The site on this target, a TIGR03667 family PPOX class F420-dependent oxidoreductase from the Terrabacteria group, is largely polar. Arginines and lysines sit beside a loop rich in amide side chains, with a few hydrophobic residues among them. Water already solvates such a surface well, so a binder has to make up for the interactions it displaces.

The target sequence is: MFTIDANTDFGARVLRRLRDEQVLWLTVVDRKNAPRSMPVWFLWDGETILIYSQPNQLKIRSIEANPNVDLHFNSDPGGGDVVVLLGQARVAPDAPPAVDNAPFVEKYHEPIAGLGMTPQSFSDSYSTPILVTPTRLWGF

The starting binder is a 114-residue nanobody: QVQLVETGGGLVQPGGSLRLSCTASGFTIDLPDMTWYRQAPGKQRELVAVIDDEEDEINYTDSVRGRFTISRDNTKNMVYLQMNSLKPEDTAVYYCNVDAPFSWGQGTQVTVSS

All structures and binding outcomes here are computed predictions, and none comes from an experiment. Residues are numbered sequentially along each chain, not by an antibody scheme. Each trial alters the template, meaning the best design so far.

## Trial 1: position 99

D99Q, in CDR3, is predicted to weaken binding. The aspartate lies against target Q57 and forms a salt bridge with target K59, whereas the glutamine variant cannot be placed reliably. Losing the charge opposite that lysine is a likely cause.

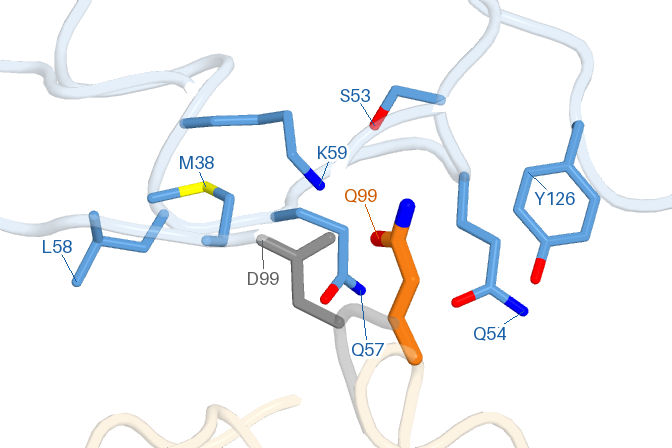
D99Q near target Q54, Q57 and K59, with the old side chain gray, the new one orange and target residues blue. Each close-up shows one of several predicted models, with close polar atoms joined by dashes; some don't hold up in repeat predictions, and the text doesn't count them.

## Trial 2: position 101

P101T leaves predicted binding about the same, so the starting design remains the template. The CDR3 proline rests on target W41. The variant's placement is uncertain, so we cannot tell whether threonine replaces that contact.

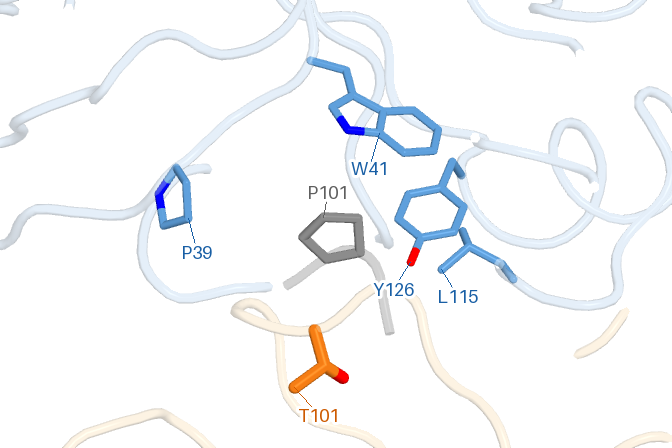
P101T, laid onto the earlier design's pose, near target P39 and W41.

## Trial 3: position 57

E57Y, in CDR2, comes out ahead in the prediction and becomes the template. The glutamate's salt bridges to target R31 and R61 give way to a tyrosine lying against R61. Binder L47 also meets target P55, while binder Y37 loses a hydrogen bond to target Q57 and binder D52 its salt bridge to target K32. A ring against an arginine may be worth more here than exposed ion pairs.

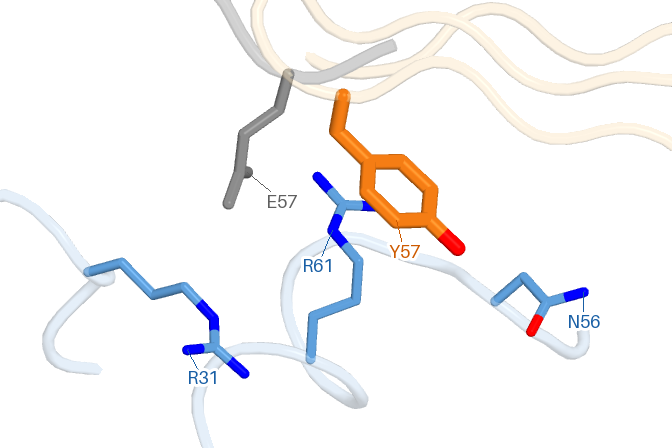
E57Y with target R31, N56 and R61.

## Trial 4: positions 52, 54 and 56

Together, D52S, E54I and D56Y are predicted to impair binding. In the template, binder E54 and D56 both pair with target K32, while D52 only grazes target R61. The variant has no dependable binding geometry. Stripping negative charge from CDR2 probably hurts, though no single change can be blamed.

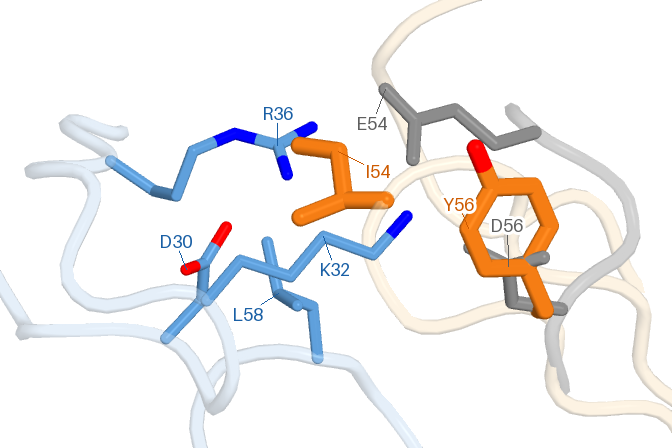
E54I and D56Y, laid onto the earlier design's pose, near target K32 and R36.

## Trial 5: positions 33, 59 and 100

With D33Y, N59H and A100T, the design is expected to be a stronger binder, and all three are carried forward. In CDR1, D33 makes a hydrogen bond to the target L58 backbone and a salt bridge to R61; tyrosine instead spreads across target Q57, L58 and R61, hydrogen-bonding to the arginine.

The other two positions acquire steady contacts: H59 touches target N56, and the T100 backbone bonds to target Y126. Binder V98 adds a backbone hydrogen bond to target Q54, and binder S103 meets target L115. The broader footprint plausibly explains the gain, but the credit cannot be divided.

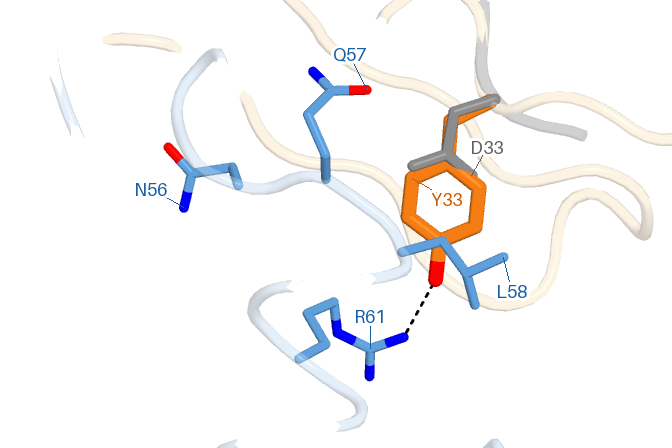
D33Y with target N56, Q57, L58 and R61.

## Trial 6: position 56

The predicted effect of D56E is neutral, and the template keeps its aspartate. Either acid reaches target K32, suggesting that this CDR2 salt bridge tolerates an extra methylene. Binder S103 loses contact with target L115 at no evident cost.

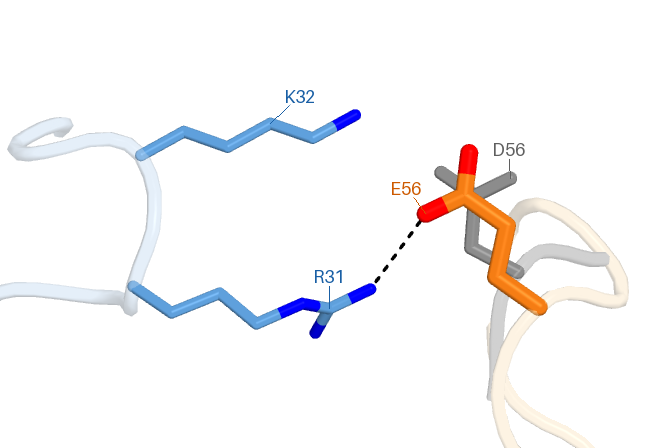
D56E with target R31 and K32.

## Trial 7: position 99

D99S comes out far behind in the prediction. In this template, the aspartate pairs with target K59, nestles against Q54 and Q57, and accepts a hydrogen bond from the Q54 backbone. No convincing complex emerges with serine, which is uncharged and probably too short to do these jobs.

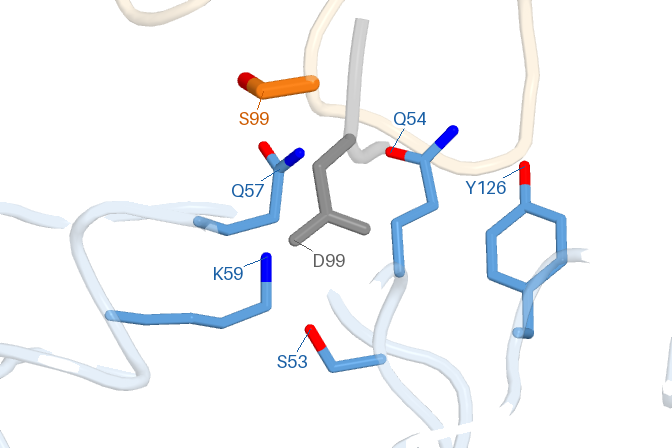
D99S with target Q54, Q57 and K59.

## Trial 8: position 52

D52N is predicted to weaken binding greatly. The aspartate merely brushes target R31, and the variant cannot be positioned with confidence, so the contacts do not explain the size of the loss. Asparagine keeps the shape but drops the charge, hinting at a role in longer-range attraction or CDR2 conformation.

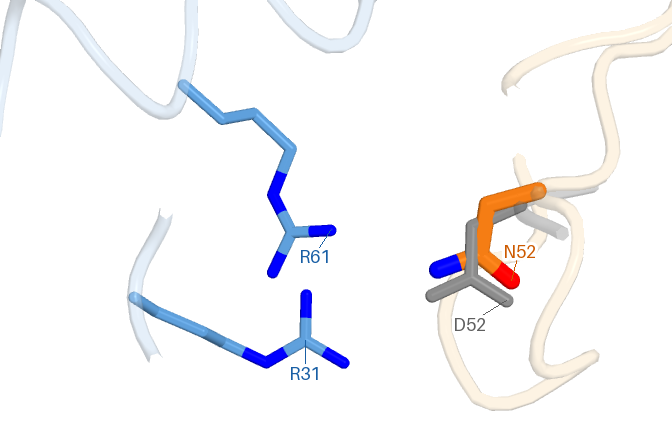
D52N with target R31 and R61.

## Trial 9: positions 31, 57 and 99

Combining L31W, Y57E and D99Y has a strongly negative predicted effect. The template's L31 backbone bonds to target R36, its Y57 engages target N56 and R61, and its D99 pairs with target K59. How the variant would sit is unclear. Earlier trials cast suspicion on the changes at 57 and 99, while the tryptophan's effect remains unknown.

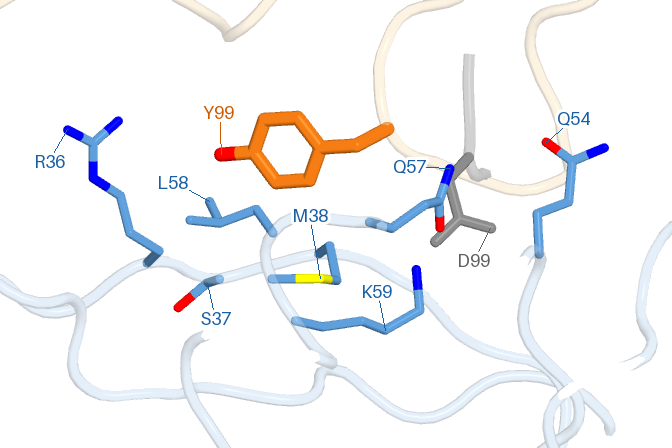
D99Y with target M38, Q54, Q57 and K59.

## Trial 10: positions 52, 98 and 99

The variant with D52G, V98Y and D99N is expected to be a much weaker binder. N99 still fits against target Q54 and Q57, but lacks the salt bridge and the hydrogen bond. Y98 loses the backbone bond to target Q54, and G52 has no steady partner. Binder F102 gains contact with target P39, while binder L31 and S103 lose theirs. Removing both aspartates probably matters, although none of the changes is isolated.

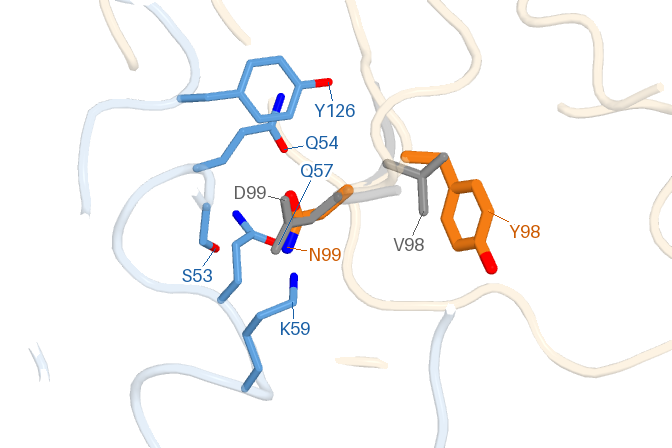
D99N and V98Y with target Q54, Q57 and K59.

## Trial 11: position 32

P32L is predicted to improve binding and enters the template. Neither residue touches the target steadily, and binder S103 loses contact with target L115, so the contacts offer no explanation. Perhaps releasing proline's backbone constraint lets CDR1 settle more comfortably.

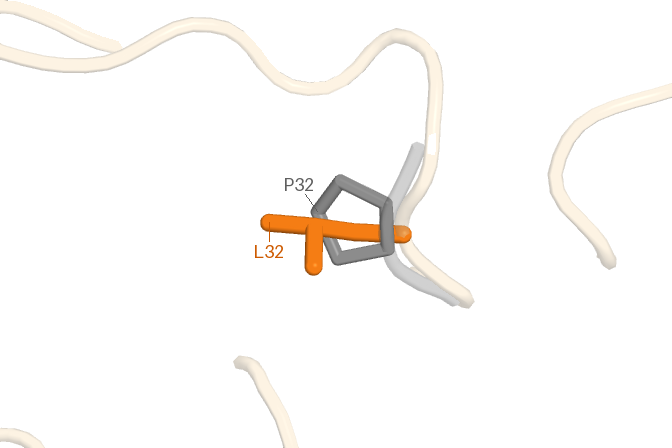
P32L, with no target residue close enough to be drawn.

## Trial 12: positions 33, 56 and 100

Y33D, D56E and T100L together come out behind in the prediction. D33 exchanges the ring contact with target R61 for a salt bridge and bonds to the target L58 backbone. E56 pairs with target R31 as well as K32, and L100 touches target P39 but loses the bond to Y126. Binder D52 also pairs with target R31, and binder S103 bonds to the target G114 backbone. The added ion pairs apparently fail to repay what is lost.

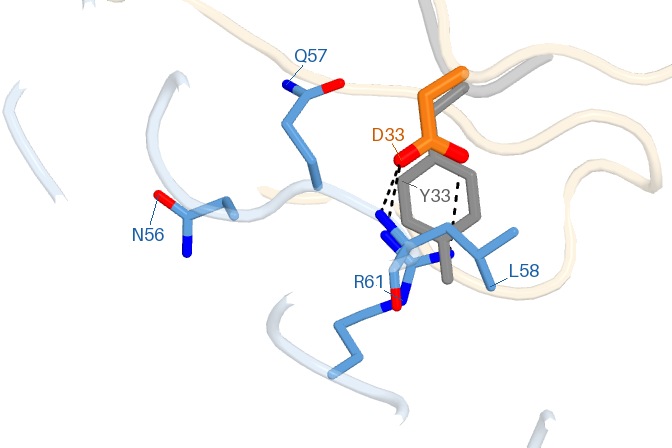
Y33D with target N56, Q57, L58 and R61.

## Trial 13: position 102

F102E is predicted to impair binding severely. The phenylalanine only skims target L115 and Y126, whereas glutamate lies against the first and hydrogen-bonds to the second. Binder Y57 and T100 gain contacts too. However, binder V98 loses its hydrogen bond to target Q54, and D99 loses those to target S53 and the Q54 backbone. The local gains seem to come at the expense of CDR3's seating.

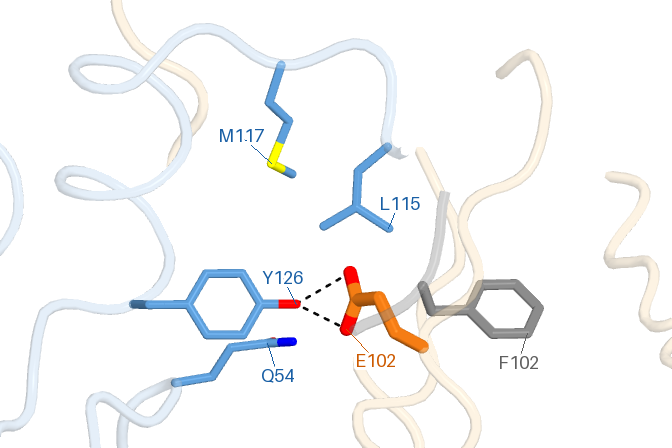
F102E with target Q54, L115, M117 and Y126.

## Trial 14: positions 33, 57 and 97

For Y33F, Y57R and N97D, the predicted effect is sharply negative. F33 no longer engages target R61, R57 brings a positive charge close to target R31 and R61, and binder D56 loses its bridge to target K32. D97 preserves the hydrogen bond to target Q54. Repulsion and the missing hydroxyl at 33 are both plausible causes, and this trial cannot separate them.

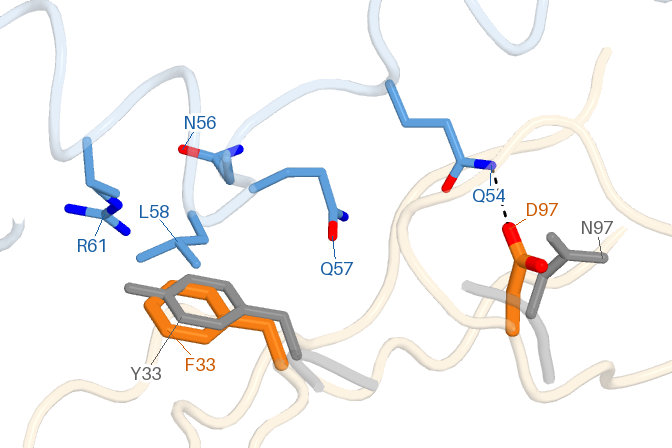
Y33F and N97D with target Q54, Q57, L58 and R61.

## Trial 15: position 57

Y57Q is predicted to weaken binding, so the tyrosine stays. Glutamine still touches target R61 but loses the hydrogen bond to target N56. Binder Y33 and N97 also lose hydrogen bonds, and binder D56 switches from target K32 to R31. New contacts from binder D99 and T100 do not appear to compensate. The ring may help hold the surrounding interface in register.

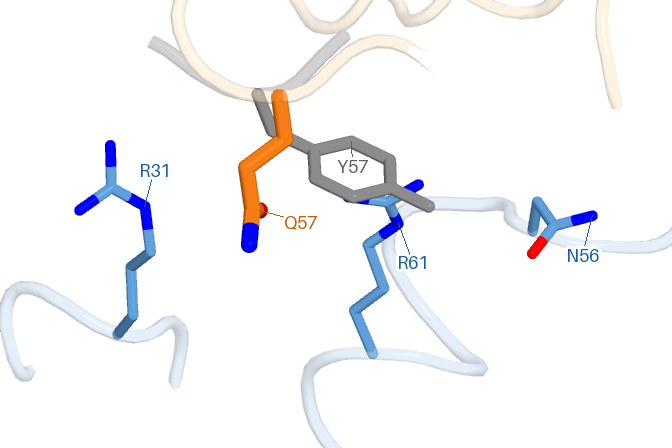
Y57Q with target R31, N56 and R61.

## What the target wants

The best design comes from trial 11 and carries P32L, D33Y, E57Y, N59H and A100T. It is expected to be a much stronger binder than the start, with moderate confidence in its modelled interface.

Its sequence is: QVQLVETGGGLVQPGGSLRLSCTASGFTIDLLYMTWYRQAPGKQRELVAVIDDEEDYIHYTDSVRGRFTISRDNTKNMVYLQMNSLKPEDTAVYYCNVDTPFSWGQGTQVTVSS

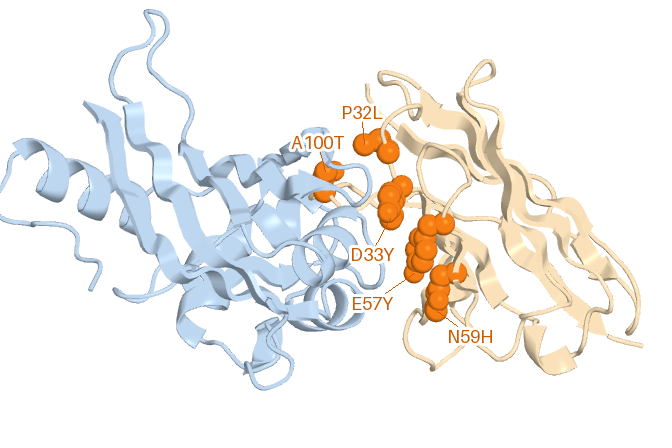
The final complex, with the target pale blue, the binder pale orange and side chains that differ from the start as orange spheres.

The predictions favor an aspartate at binder position 99, pairing with target K59 and hydrogen-bonding to S53 and Q54, while binder Y37, N97 and V98 also hold target Q54. They favor tyrosines at 33 and 57 around target R61, and an acidic CDR2: D52 retained, D53 facing target R36, and E54 and either acid at 56 facing target K32. Leucine is preferred to proline at 32, despite making no steady contact. H59 and T100 belong to a favorable combination, but neither is tested alone.

They disfavor neutral replacements at 52 or 99, glutamate at 102, glutamate or glutamine at 57, and probably a positive charge beside the target's arginines. Even on this basic surface, an extra salt bridge does not guarantee better predicted binding, particularly when it costs an aromatic contact.